User: The target is UPF0235 protein SAMN02745218_01748, from bacteria.

Target sequence: MVFLREEKEAVVFKVRVQPRAARNELAGLHEDALKIRLTAPPVEGEANEALRVFLARLLGVPRSQVEIAAGQKGRSKLIRVKGIAAGRILSLLETTTGARNNG

Starting minibinder sequence: SERERRKREARREVEEFMRRMARERRRIPPGDEEKMMEFEEKAKEFIRELRRRFSFRELREVLRELRREVGGEPTTFIFVDPDGVLELVIPISQ

This is the structural model for those sequences.
Amino acid sequence: MVFLREEKEAVVFKVRVQPRAARNELAGLHEDALKIRLTAPPVEGEANEALRVFLARLLGVPRSQVEIAAGQKGRSKLIRVKGIAAGRILSLLETTTGARNNG
Amino acid sequence: SERERRKREARREVEEFMRRMARERRRIPPGDEEKMMEFEEKAKEFIRELRRRFSFRELREVLRELRREVGGEPTTFIFVDPDGVLELVIPISQ
């Protein structure tokens, strides 16, 4: 069961990062997290910046609106994105996993 | 009817949980993500427990009704499972 938290004009969710992948992509789900593959090496600062850049592009928001709220040093990270609603993420999950994101 | 009885039962449980969580939410300092994660785990377990007793459709109906009754800018927990999306709102009041 994947989990999102929506607050005033921000969405918080978990990601699980797979570094040194063939391409940057949203690869589905890992437990309660979004699985994100990154070409970046598993070097803390490089992977974190690549993640922020990838998510910003994926969600159509400026990089400054994407924050790693927890898990800076691990592969499991808590992400906060300002300026979107959960529906933006749910639409991407529907395309990737086949899950319906509209109720 | 039995459907109406089950709906009333589910609604009472969700309303009580929402009130407890609202009180707890107000006590979490801004930026304390560890306490927020503990708070979120309670919401996940609550939904899992209800899904064992009520269908996805029964719960979605109740949660949607309660969502419409909550004003302001609540915290919303969104659960995605194979049957669809459930939204649990936690009111934030002064």

Expert: All structures and changes in binding described here are predicted rather than measured.

User: What does A22S do in the binder's first helix?

Expert: A22S scores about level with the starting design. Neither alanine nor serine keeps a contact with the target, so the added hydroxyl has no partner across the interface. Elsewhere, binder V80 comes to rest against target V2, with no evident benefit. The starting design remains the baseline.

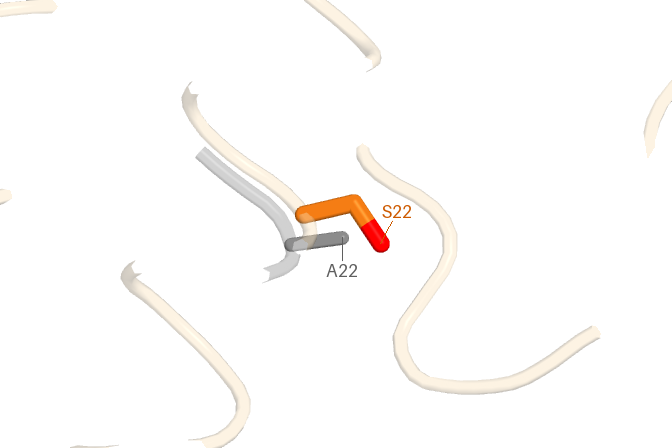
The A22S site, with the old side chain in gray and the new one in orange; target residues, blue in close-ups, are too distant to appear here. Only one of the repeated predictions is pictured each time, with dashes for its possible hydrogen bonds; the description keeps to bonds found in a majority of the models.

User: What about A43L, in the second helix?

Expert: A43L is predicted to improve binding. The contacts do not explain why: neither residue steadily touches the target, and binder E40 even loses its packing against target R5. The larger leucine might support the binder's own fold, but that is a guess. A43L is carried forward into the baseline.

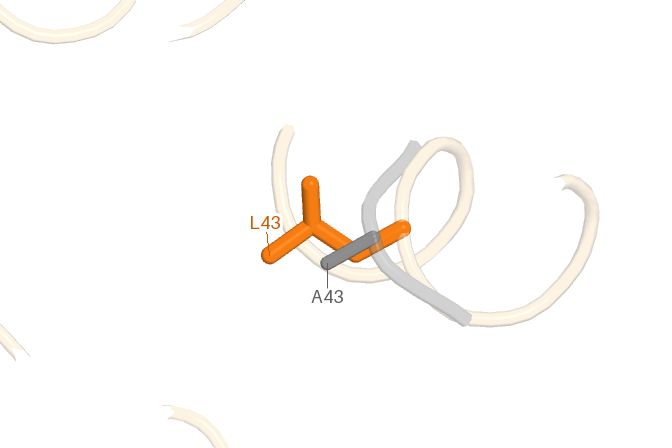
The A43L replacement, with no target residue near enough to be drawn.

User: How does E33K fare, earlier in that helix?

Expert: E33K is predicted to destabilize the complex severely. Binder E33 forms salt bridges with target R5 and R80 and lies against target L78, although it also sits near the like charge of target E7. Lysine gives up those contacts, instead hydrogen bonding to the backbone of target A69 and touching target A70. A positive side chain probably suits this arginine-lined site poorly. The baseline keeps E33.

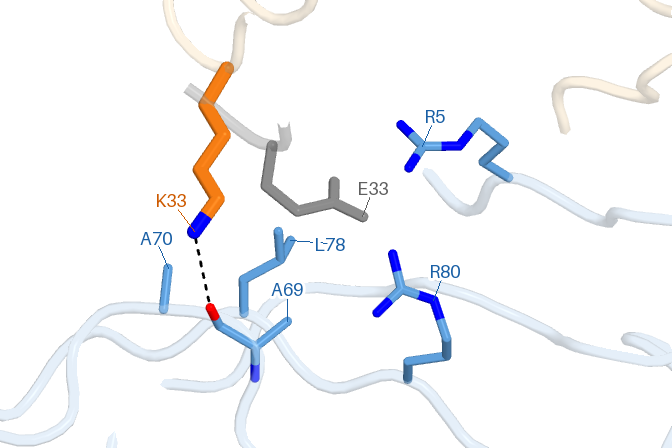
Binder E33K with target R5, A69, A70, L78 and R80.

User: And E33W at the same position?

Expert: This variant scores below the baseline. Tryptophan lays its ring against target A69, A70 and L78 and makes a hydrogen bond to the A69 backbone. Being uncharged, it cannot reproduce glutamate's salt bridges to target R5 and R80, and the added packing seems to repay only part of that loss. The replacement is dropped.

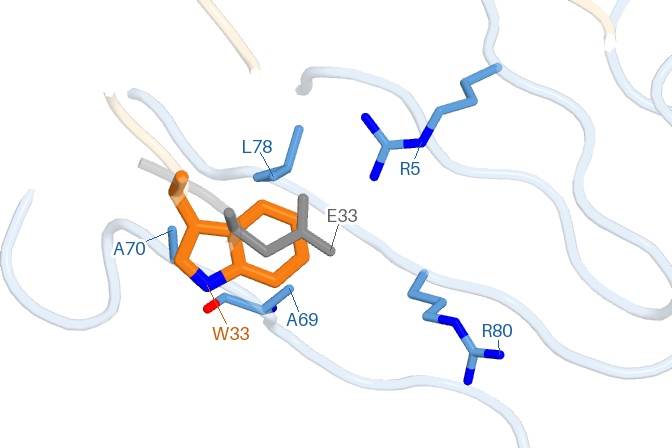
Binder E33W alongside target R5, A69, A70, L78 and R80.

User: What happens with E40L, also in the second helix?

Expert: E40L underperforms in silico by a wide margin. Binder E40 touches target F3 and forms a salt bridge with target R5. Leucine keeps the F3 contact and reaches target L78, but the charge pairing is gone.

The change also spreads. Binder E33 loses its salt bridges to target R5 and R80 and trades its contact with target L78 for one with A70, while binder R25 ends up near the like charge of target R5. This suggests that E40 helps organize a wider network of charges, which could account for the size of the loss. The baseline is unchanged.

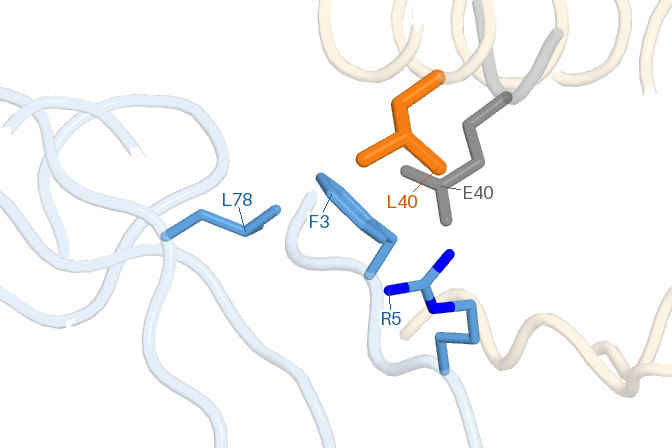
Binder E40L with target F3, R5 and L78.

User: How does E33G compare with the baseline?

Expert: It scores far below. With no side chain, glycine gives up the salt bridges to target R5 and R80 and the packing against target L78, and makes no lasting contact in return. It may also loosen the helix. Since no positive charge is introduced here, a large penalty at this position evidently does not require charge reversal. Binder E33 stays.

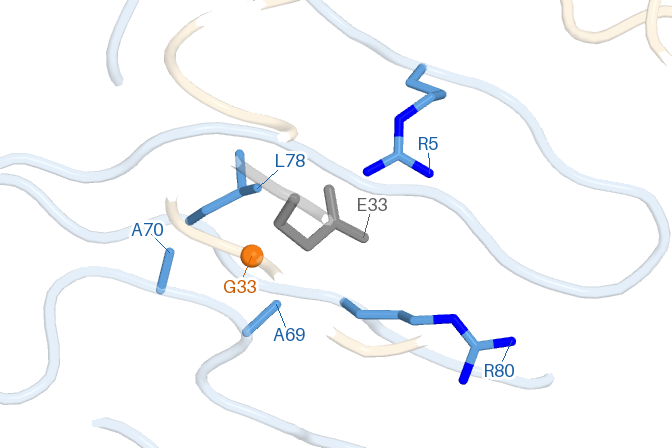
The binder's E33G site, shown with target R5, A69, A70, L78 and R80.

User: What does I78V do in the binder's first strand?

Expert: The I78V variant is predicted to bind more weakly. Binder I78 makes a backbone hydrogen bond with target L4, while its side chain nestles against target L4 and L90. Valine preserves the hydrogen bond and the L4 packing but touches target A86 in place of L90. One carbon smaller, it probably fills the hydrophobic space between the target's strand and helix less well. Isoleucine is retained.

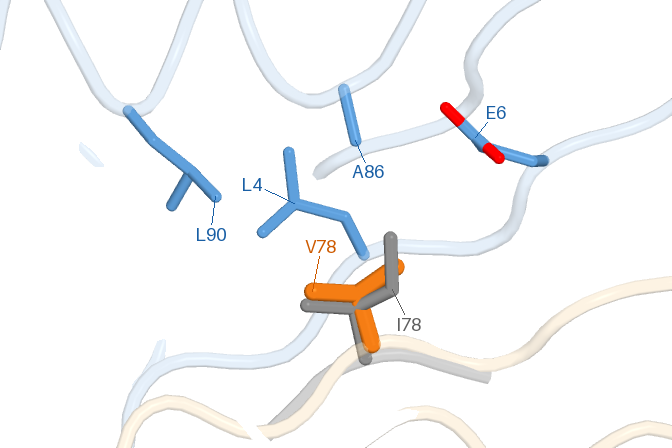
Binder I78V with target L4, E6, A86 and L90.

User: And T76V, along the same strand?

Expert: T76V leaves predicted binding essentially unchanged. Binder T76 hydrogen bonds to target E6 backbone to backbone, and valine does the same. Swapping a hydroxyl for a methyl group plausibly matters little when the main chain makes the contact. The baseline keeps threonine.

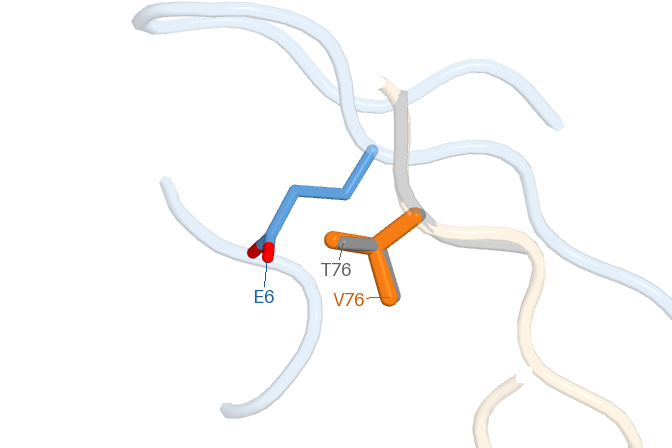
Binder T76V beside target E6.

User: What is the effect of K44L, in the second helix?

Expert: K44L is predicted to impair binding. Binder K44 leans on target F3 and forms a salt bridge with target D32, despite the nearby positive charge of target K14. Leucine exchanges all of this for contact with target M1. Lysine seems to suit the site because it offers a hydrocarbon stem to the aromatic ring and a charged tip to the aspartate. A new contact between binder D81 and target M1 does not rescue the variant, and it is set aside.

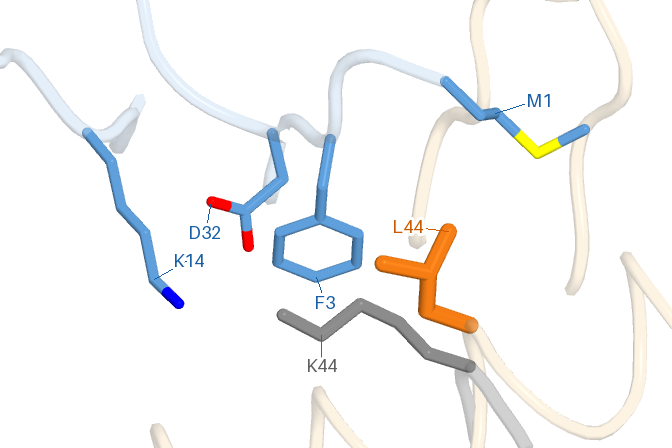
Binder K44L with target M1, F3, K14 and D32.

User: Back in the first strand, how does I78T do?

Expert: I78T underperforms the baseline in silico. Like isoleucine, threonine hydrogen bonds to the target L4 backbone and touches target L4 and L90, but it presents a smaller, polar side chain to those leucines. Binder E73, in a loop, also loses its packing and salt bridge with target K8. Taken with the valine result, this suggests that the position needs enough hydrophobic bulk, and that simply reaching target L90 is insufficient. Binder I78 stays.

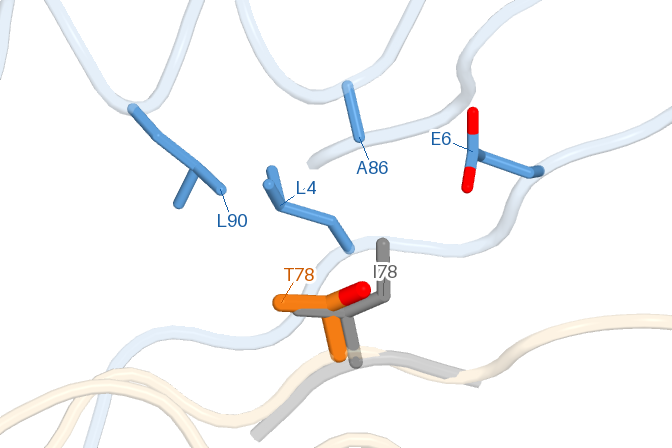
Binder I78T alongside target L4, E6, A86 and L90.

User: What about E33L in the second helix?

Expert: Weaker binding is predicted for E33L. Leucine touches only target A69, giving up glutamate's salt bridges to target R5 and R80 and its contact with target L78. As with tryptophan, the penalty is milder than for lysine or glycine. A reasonable reading is that nonpolar packing recovers something here, while a negative charge serves the site better. The baseline holds.

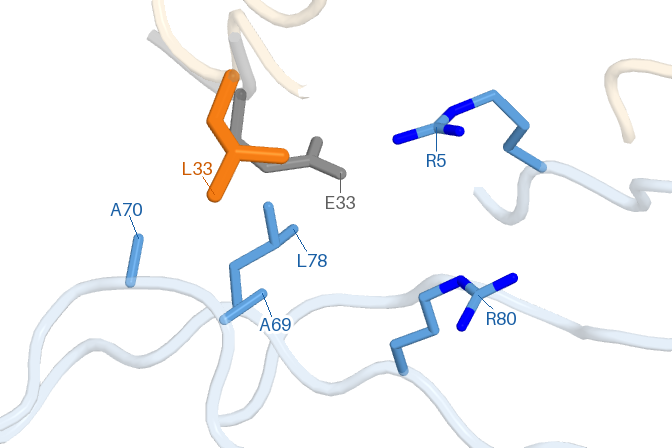
Binder E33L with target R5, A69, A70, L78 and R80.

User: What does E87K do in the binder's second strand?

Expert: E87K is predicted to stabilize the complex. Binder E87 has no lasting contact with the target, whereas lysine lies against target G103, the C-terminal residue. Other binder residues engage that tail too: R60 and R67 hydrogen bond to the backbones of target N102 and G103, respectively, and V85 touches target N101.

A more positive binder surface may attract the negatively charged end of the target chain, though such tails are often mobile and the explanation is tentative. The baseline becomes A43L+E87K.

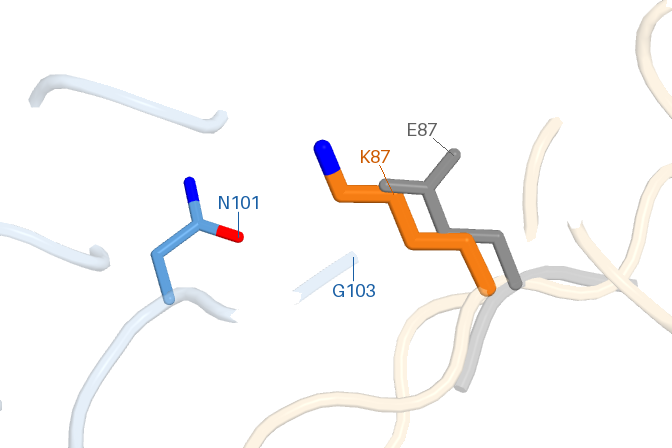
Binder E87K with target N101 and G103.

User: How does F56M, in the third helix, turn out?

Expert: F56M scores roughly the same as the baseline. Binder F56 only grazes target N102, and methionine has no persistent target contact. Elsewhere, binder R60 loses its hydrogen bond to target N102, and binder V80 shifts its packing from target V2 to L93. The aromatic ring appears to contribute little across the interface. The replacement is not adopted.

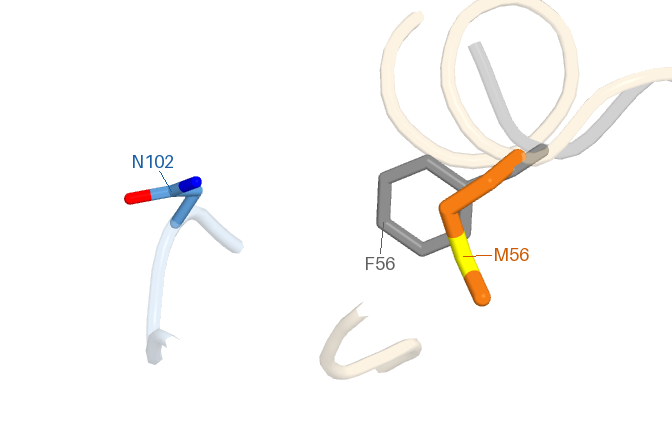
Binder F56M near target N102.

User: And D81F, in the first strand?

Expert: The D81F variant is predicted to bind more tightly. Aspartate makes no steady target contact in the baseline, while phenylalanine settles against target M1. An aromatic ring is a good partner for methionine's flexible, nonpolar side chain, which probably explains the gain. It comes even though binder I47 loses contact with target M1 and binder R60 loses its hydrogen bond to target N102. The baseline is now A43L+D81F+E87K.

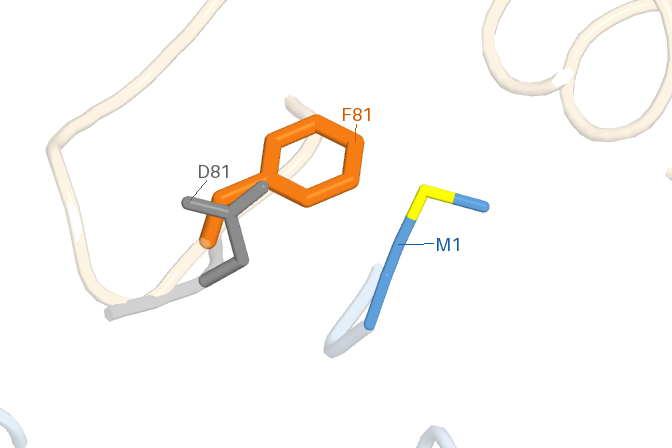
Binder D81F beside target M1.

User: What happens with M37E in the second helix?

Expert: M37E makes no appreciable difference to predicted binding. Binder M37 just brushes target K14, and glutamate turns that into a salt bridge. The new attraction may be offset by the cost of drawing charged groups away from water, so a plausible charge pair need not bring a gain. The baseline keeps methionine.

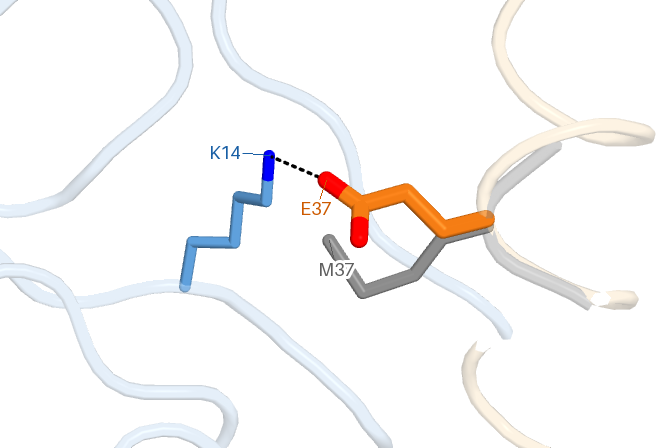
Binder M37E with target K14.

User: What about I47M, further along that helix?

Expert: I47M performs on a par with the baseline in silico. Binder I47 no longer holds a target contact in this background, and methionine does not establish one. Binder V85 picks up packing against target L90, without a clear effect. The replacement is not carried forward.

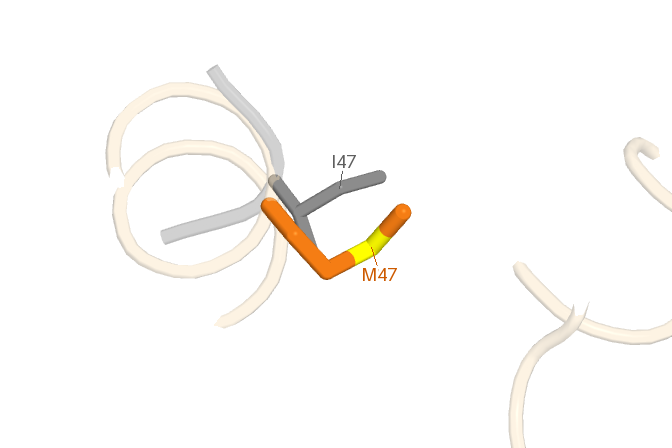
The I47M replacement, with no target residue close enough to show.

User: Which design is best overall?

Expert: A43L+D81F+E87K is best. It scores far above the starting design, and its interface is predicted with confidence.

Final sequence: SERERRKREARREVEEFMRRMARERRRIPPGDEEKMMEFEEKLKEFIRELRRRFSFRELREVLRELRREVGGEPTTFIFVFPDGVLKLVIPISQ

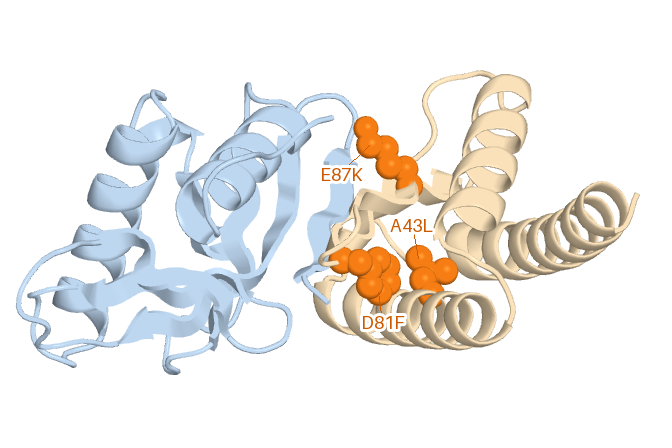
The whole final complex, with the target in pale blue, the binder in pale orange and the side chains changed by A43L+D81F+E87K as orange spheres.

User: What does this target want from a binder?

Expert: The predictions favor a binder strand that pairs with the target's N-terminal strand, with backbone hydrogen bonds from binder T76, I78 and V80 to target E6, L4 and V2. Hydrophobic side chains flank this pairing: binder F77 and F79 cover target F3, I78 meets target L4 and L90, and F81 meets target M1. Isoleucine is preferred to valine or threonine at binder position 78, and phenylalanine to aspartate at 81, while 76 accepts threonine or valine.

On the binder's second helix, the predictions favor matched charges: glutamate at 33 for target R5 and R80, glutamate at 40 for target R5, and lysine at 44 for target D32 and F3. Binder L43 and K87 are also favored, for less certain reasons, since L43 makes no steady target contact and the tail contacts that accompany K87 do not persist in the final model.

The replacements tried at binder positions 22, 37, 47 and 56 make little difference. What the predictions disfavor is a smaller or polar side chain at binder position 78 and trading the salt bridges at 33, 40 or 44 for nonpolar packing, with the heaviest penalties for leucine at 40 and for lysine or glycine at 33.